# Editing a minibinder against the ribosomal processing cysteine protease Prp

The target is Prp from unclassified Bacillota.

Target sequence: MITLRVWRDAGANVVRYRLNGHSPSGEAGNNVVCAAVSALAIATANGLEAVVGATVTAKSGPGCLDCEVVWPTRADAGADASSEGIRLRAQAVLDTMLLGMQSISQEHPHDLKVIDEWNAGK

Starting binder: SSEERRAIKEGFAVYFLGYRDQIESGELKDKRARELVLNAMVAIYRRFVRLFGDDSEDAEEVRAYLAEAEELVRRS

This is the structural model for those sequences.
């Protein structure tokens, strides 16, 4: 079972995702789903930095990929028009990842579970 | 809404570019895994069309990326 967990801020923007149960070195029971999920997660992290220009903290290890986007604060608002464009594009990339993962989960519900933390605990 | 449409098209482009890179580098070799990612991109396109229609330049770009992704899977 691979678990994708996402966290959102107060504005419902995805700000972090974590993939658990994924292992580049391990043999999970379903390597096909693991490979597809890894491809989407890696493309997202790389694209946020290289294409969008967002500041990203990404950590990977055995069975885990954790990616967090660092949004500019209001204290940084002096360059704000550029920062807002980055935020919008980064949000679109992250939402696109979530849609792709949900599609895989629908086809393989026993292999991938998506947990969305926005108001889920309320 | 045209800002949202453009941003989602750009997000799709990020996905396509990353996908192509992983196929060309050999990091994503399994054809069934490639097809799963392709199906996810199709689902994203279908959501795009439902929200924004299929008659914009942005929709044409998303379709073009999807067609290229399909060709990459066919060649592998």

All structures and binding outcomes here are predicted, not measured.

## Anchors on the binder's two helices

Design 1 combines E3D, Y15R and A33G, which together are predicted to weaken binding. No reliable pose emerges. In the parent, the best design so far, binder Tyr15 rests against target Leu40, Thr96 and Met97. A charged arginine plausibly suits that largely nonpolar patch poorly, though the other edits may contribute. The starting binder remains the parent.

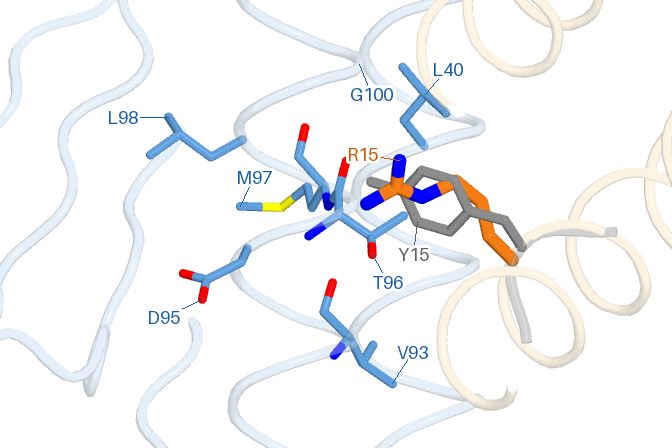
Y15R laid onto the parent's pose, with the old side chain gray, the new one orange and target residues, including Leu40, Thr96 and Met97, blue. In every panel, a dashed line is a polar contact in that particular model; some don't hold up in repeat predictions, and the text doesn't count them.

Design 2, L36Y with R47F, lowers predicted affinity relative to the parent and is dropped. Binder Leu36 lies among target Val32, Val33, Ala36 and His108, while binder Arg47 meets target Leu99. Tyrosine may be too bulky for the leucine's place, but the variant cannot be positioned with confidence.

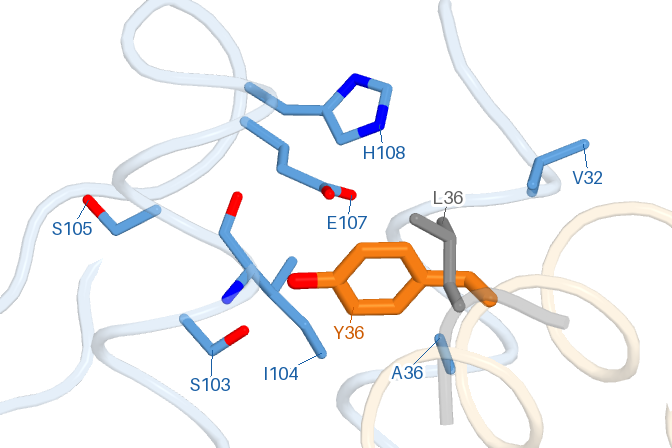
L36Y laid onto the parent's pose, near target Val32, Ala36, Ile104 and His108.

Design 3, R32Y, is by the model's reckoning about as good a binder as the parent, which stays. Arginine and tyrosine both lean on target Val32, so the ring finds no new partner.

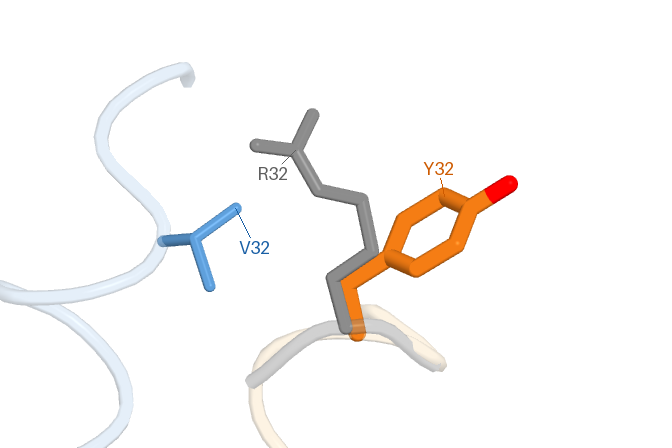
R32Y beside target Val32.

## Along helix 1

Design 4 introduces G11A and G18Q, and predicted binding improves greatly. Both glycines only grazed the target. Binder Ala11 now sits against target Ala92 and Val93, while binder Gln18 lies along target Ala43 and hydrogen-bonds to Asn46. Replacing glycine also tends to steady a helix, so both packing and stability may contribute. Neither edit is isolated, and both carry forward.

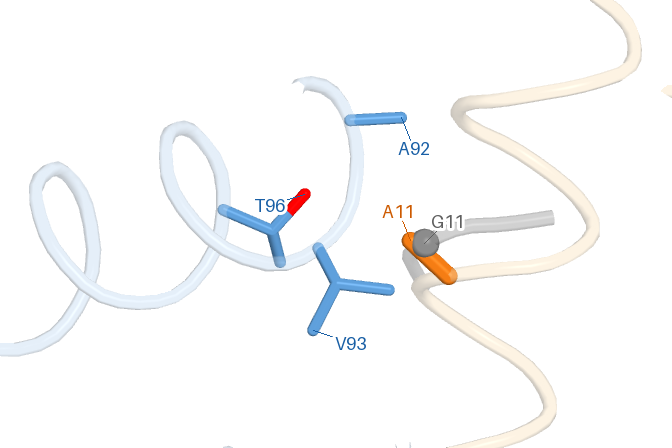
G11A with target Ala92, Val93 and Thr96.

Design 5, Y15L, wins against the parent on predicted affinity and is kept. Binder Tyr15 touched target Leu40, Ala43, Thr44, Val93, Thr96 and Met97, with hydrogen bonds to Thr44 and the backbone of Val93 and Met97. Leucine retains only Leu40, so the contacts do not explain the gain. Perhaps a medium-sized aliphatic side chain fits between the target's helices with less strain.

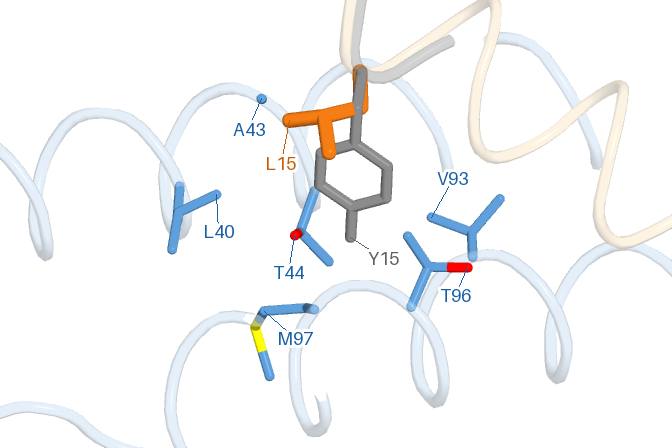
Y15L among target Leu40, Thr44, Val93, Thr96 and Met97.

Design 6, E3A, is predicted to leave binding about the same and is not kept. Binder Glu3 rests on target Leu88, which alanine scarcely reaches. This peripheral contact seems to matter little.

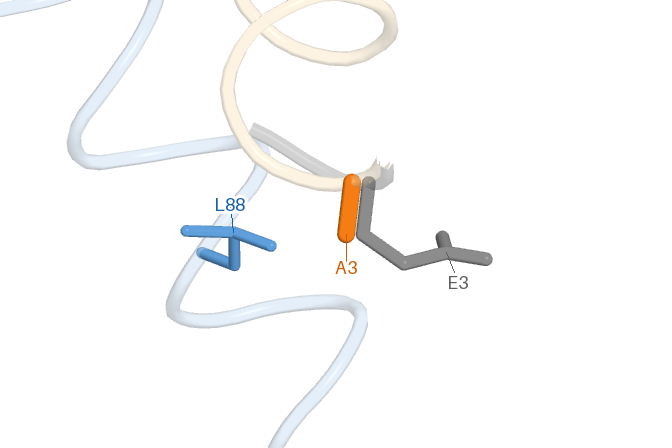
E3A beside target Leu88.

## Facing the target's helices

Design 7, Q18N with I44V, holds computed affinity near the parent's level, and the parent stands. Binder Asn18 preserves glutamine's contact with target Ala43 and its hydrogen bond to Asn46. Binder Val44 still reaches target Thr96 but gives up Leu99 and Gly100. The shorter side chains keep their chemical character, which may be why the pair is tolerated.

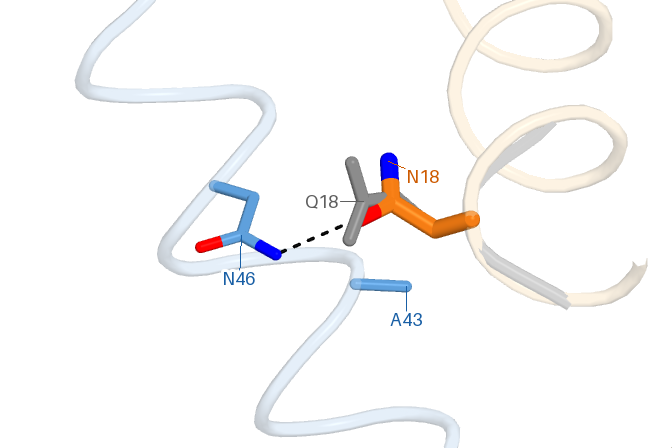
Q18N with target Ala43 and Asn46.

Design 8, carrying V14F, V37A and I44T, is modelled as a far weaker binder than the parent and is discarded. Without a dependable pose, the cause is uncertain. Binder Val14 only skims target Ala43 and Gly47, yet a rigid phenyl ring may overfill that gap. The other edits trim the side chain facing target Ala36 and bring a hydroxyl toward target Leu99.

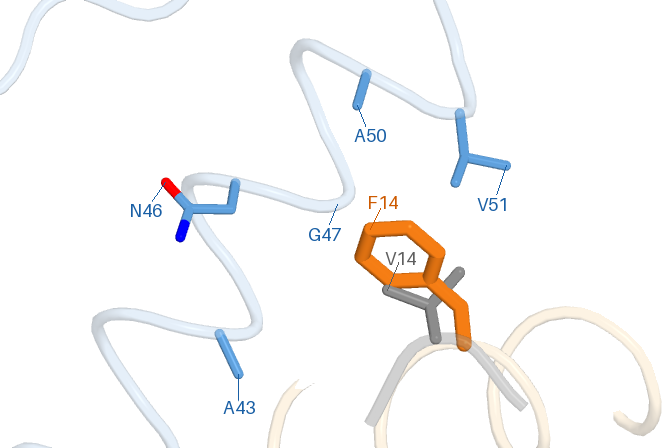
V14F near target Ala43, Gly47 and Val51.

Design 9 introduces E4K, L36F and A40L, and predicted binding is greatly weakened, so none is kept. The complex has no trustworthy pose. In the parent, binder Glu4 hardly reaches target Leu88, whereas binder Leu36 nestles among target Val33, Ala36, Ile104 and His108, and binder Ala40 sits on target Gly100. Glycine lets a neighbouring helix approach closely, so larger side chains along this stretch could wedge the proteins apart.

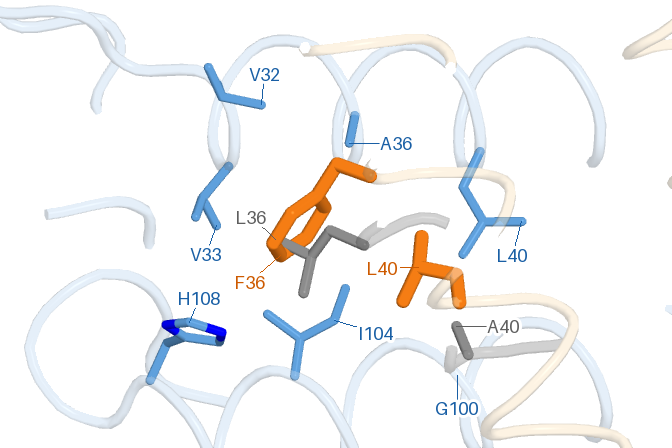
L36F and A40L with target Val33, Ala36, Gly100, Ile104 and His108.

Design 10, with A7L, V14I and I44A, beats the parent on predicted affinity. Binder position 7 shifts its contact from target Leu88 to Arg89. Binder Ile14 settles against target Gly47 and Val51, apparently closing the gap valine left. Binder Ala44 keeps only target Leu99.

Nearby, binder Phe12 gains target Thr96, and binder Leu15 trades target Leu40 for Ala43 and Thr44. Binder Gln18 loses its hydrogen bond to target Asn46, so that bond appears dispensable. The shifts suggest that the helices reseat, with no single edit clearly responsible. All three carry forward.

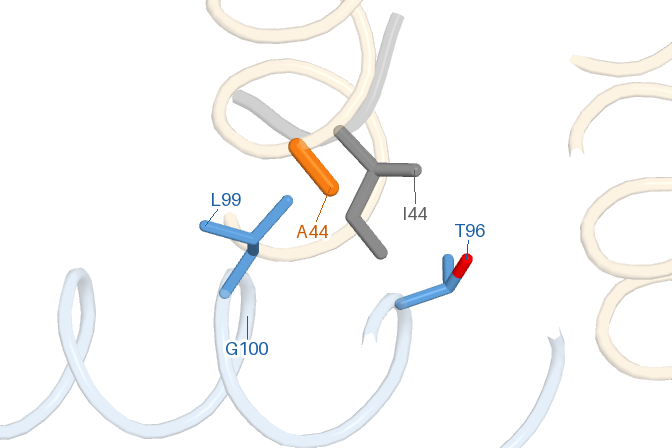
I44A with target Thr96, Leu99 and Gly100.

## Helix 2 and the connecting loop

Design 11, A44V, is predicted to make essentially no difference to binding, so alanine stays. Valine adds target Thr96 to the existing Leu99 contact, but binder Phe12 loses its own contact with that threonine. The changes may cancel.

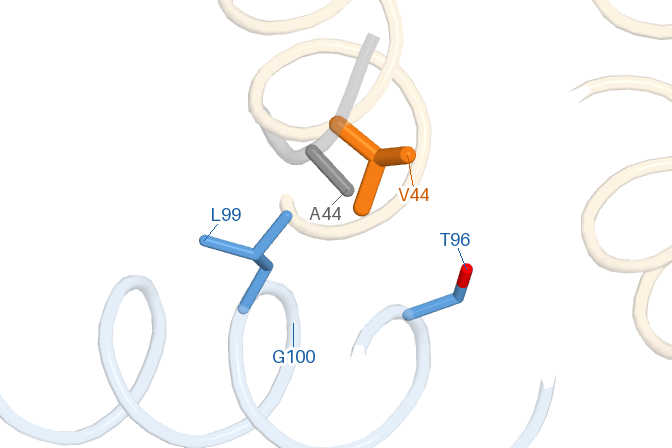
A44V with target Thr96, Leu99 and Gly100.

Design 12, L28I, keeps expected affinity at about the parent's baseline and is not adopted. Either isomer rests on target Ala39 from the binder's loop, suggesting that branching matters little here.

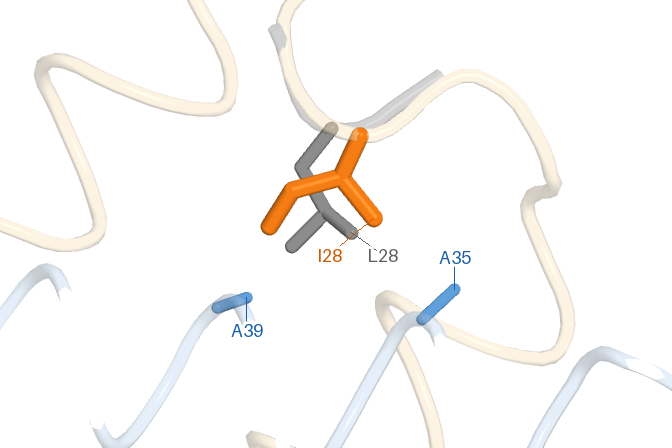
L28I near target Ala35 and Ala39.

## The middle of the interface

Design 13, combining L15V, R32V and V37M, is by the model's reckoning a much weaker binder, and the parent stays. It yields no convincing pose. In the parent, binder Leu15 bridges target Ala43 and Thr44 on one helix and Val93 and Thr96 on another. Valine may be too short for that span, and methionine at binder position 37 may crowd target Ala36.

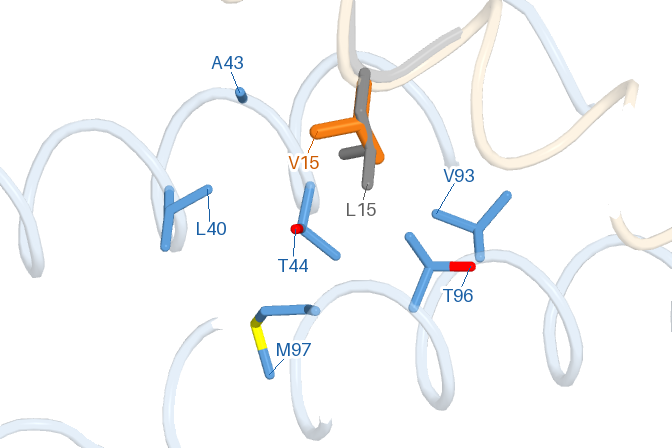
L15V among target Ala43, Thr44, Val93 and Thr96.

Design 14 brings E10D, L15V and A40G into the parent, and predicted binding falls sharply. Binder Glu10 formed a salt bridge with target Arg89, but the shorter aspartate holds no lasting contact despite its identical charge. Binder Val15 reaches only target Thr96. Binder Gly40 merely brushes the target, where alanine's methyl group met Gly100 and Ile104. Any of these losses could contribute, and the edits are dropped.

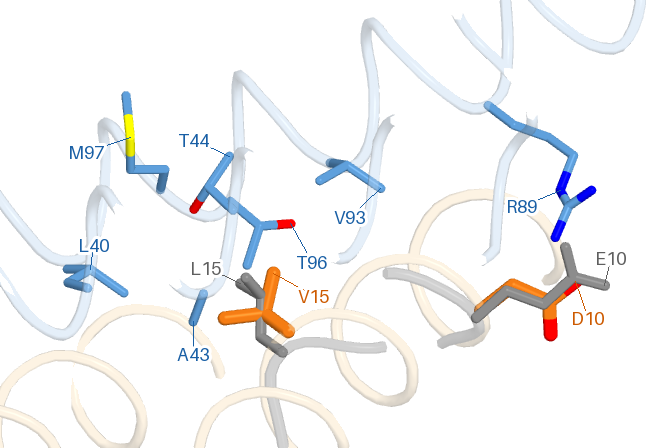
L15V and E10D with target Ala43, Thr44, Arg89, Val93 and Thr96.

Design 15, Q18W, loses heavily to the parent on predicted affinity and is set aside. Tryptophan keeps glutamine's contacts with target Ala43 and Asn46 and loses Gly47, a modest difference that hardly accounts for the outcome. A large, rigid ring probably fits poorly where slimmer amides are accommodated.

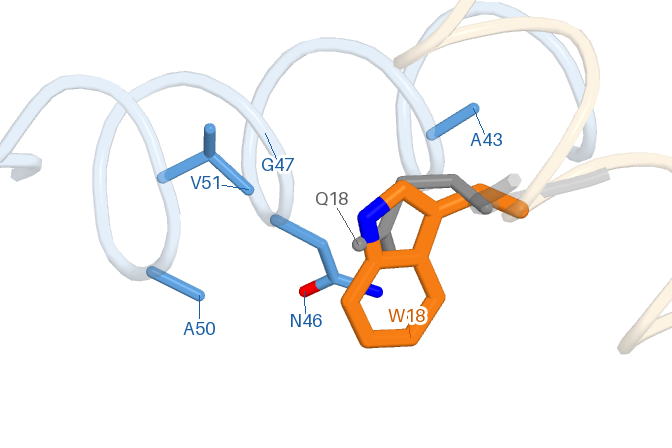
Q18W near target Ala43, Asn46 and Gly47.

Design 16, I14N with A40Q, is predicted to weaken binding greatly and is not kept. Binder Asn14 loses target Gly47 and sets a polar amide against target Val51. Binder Gln40 keeps target Gly100 but exchanges Ile104 for Leu40.

Elsewhere, binder Glu10 loses its salt bridge, and binder Ala11 leaves target Ala92 and Val93. Binder Glu4 and Ile8 now touch target Leu88, with the glutamate close to the like charge of target Glu84. Polar groups in snug, nonpolar sites may have displaced helix 1.

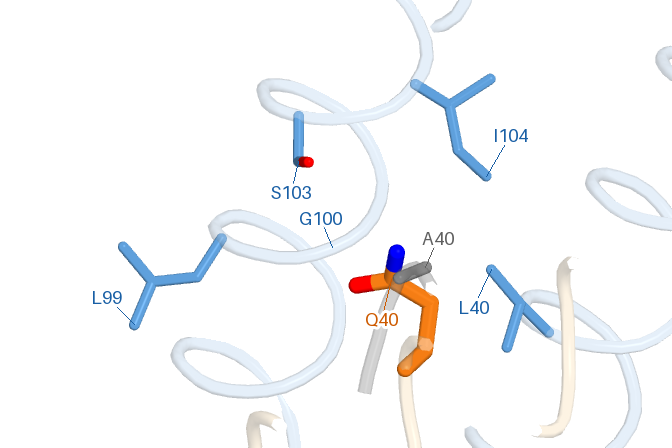
A40Q with target Leu40, Gly100 and Ile104.

## The whole interface

The best design overall is design 10, predicted to bind far better than the start and modelled with a confident interface. It carries A7L, G11A, V14I, Y15L, G18Q and I44A.

Final binder: SSEERRLIKEAFAILFLQYRDQIESGELKDKRARELVLNAMVAAYRRFVRLFGDDSEDAEEVRAYLAEAEELVRRS

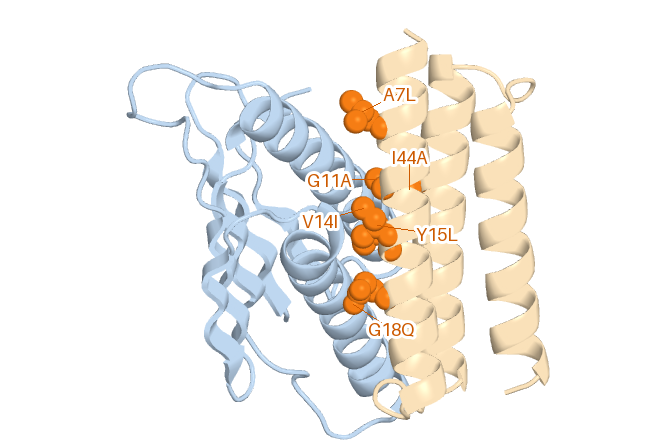
The final complex, with the target pale blue, the binder pale orange and side chains that differ from the start as orange spheres.

The predictions favor small and medium nonpolar side chains fitted closely against the target's alanine- and glycine-bearing helices. On binder helix 1, that means Ala11 against target Ala92 and Val93, Ile14 over target Gly47 and Val51, and Leu15 between the target's helices. Leucine's advantage over tyrosine is the only gain traced to a single edit. Polar binder residues flank this core: Glu10 pairs with target Arg89, a slim amide at position 18 lies by target Asn46, and Gln22, never varied, hydrogen-bonds to the backbone of target Ala39.

On binder helix 2, the favored designs keep Leu36 by target Ile104 and His108, Val37 on target Ala36, and Ala40 opposite target Gly100. There is latitude elsewhere in the binder: alanine or valine at 44, leucine or isoleucine at 28, arginine or tyrosine at 32, and glutamate or alanine at 3.

The predictions most directly disfavor tryptophan at binder position 18. On evidence from combined edits only, they also argue against aromatics at 14 or 36, asparagine at 14, arginine or valine at 15, shortening Glu10, and replacing Val37 or Ala40 with larger or smaller residues.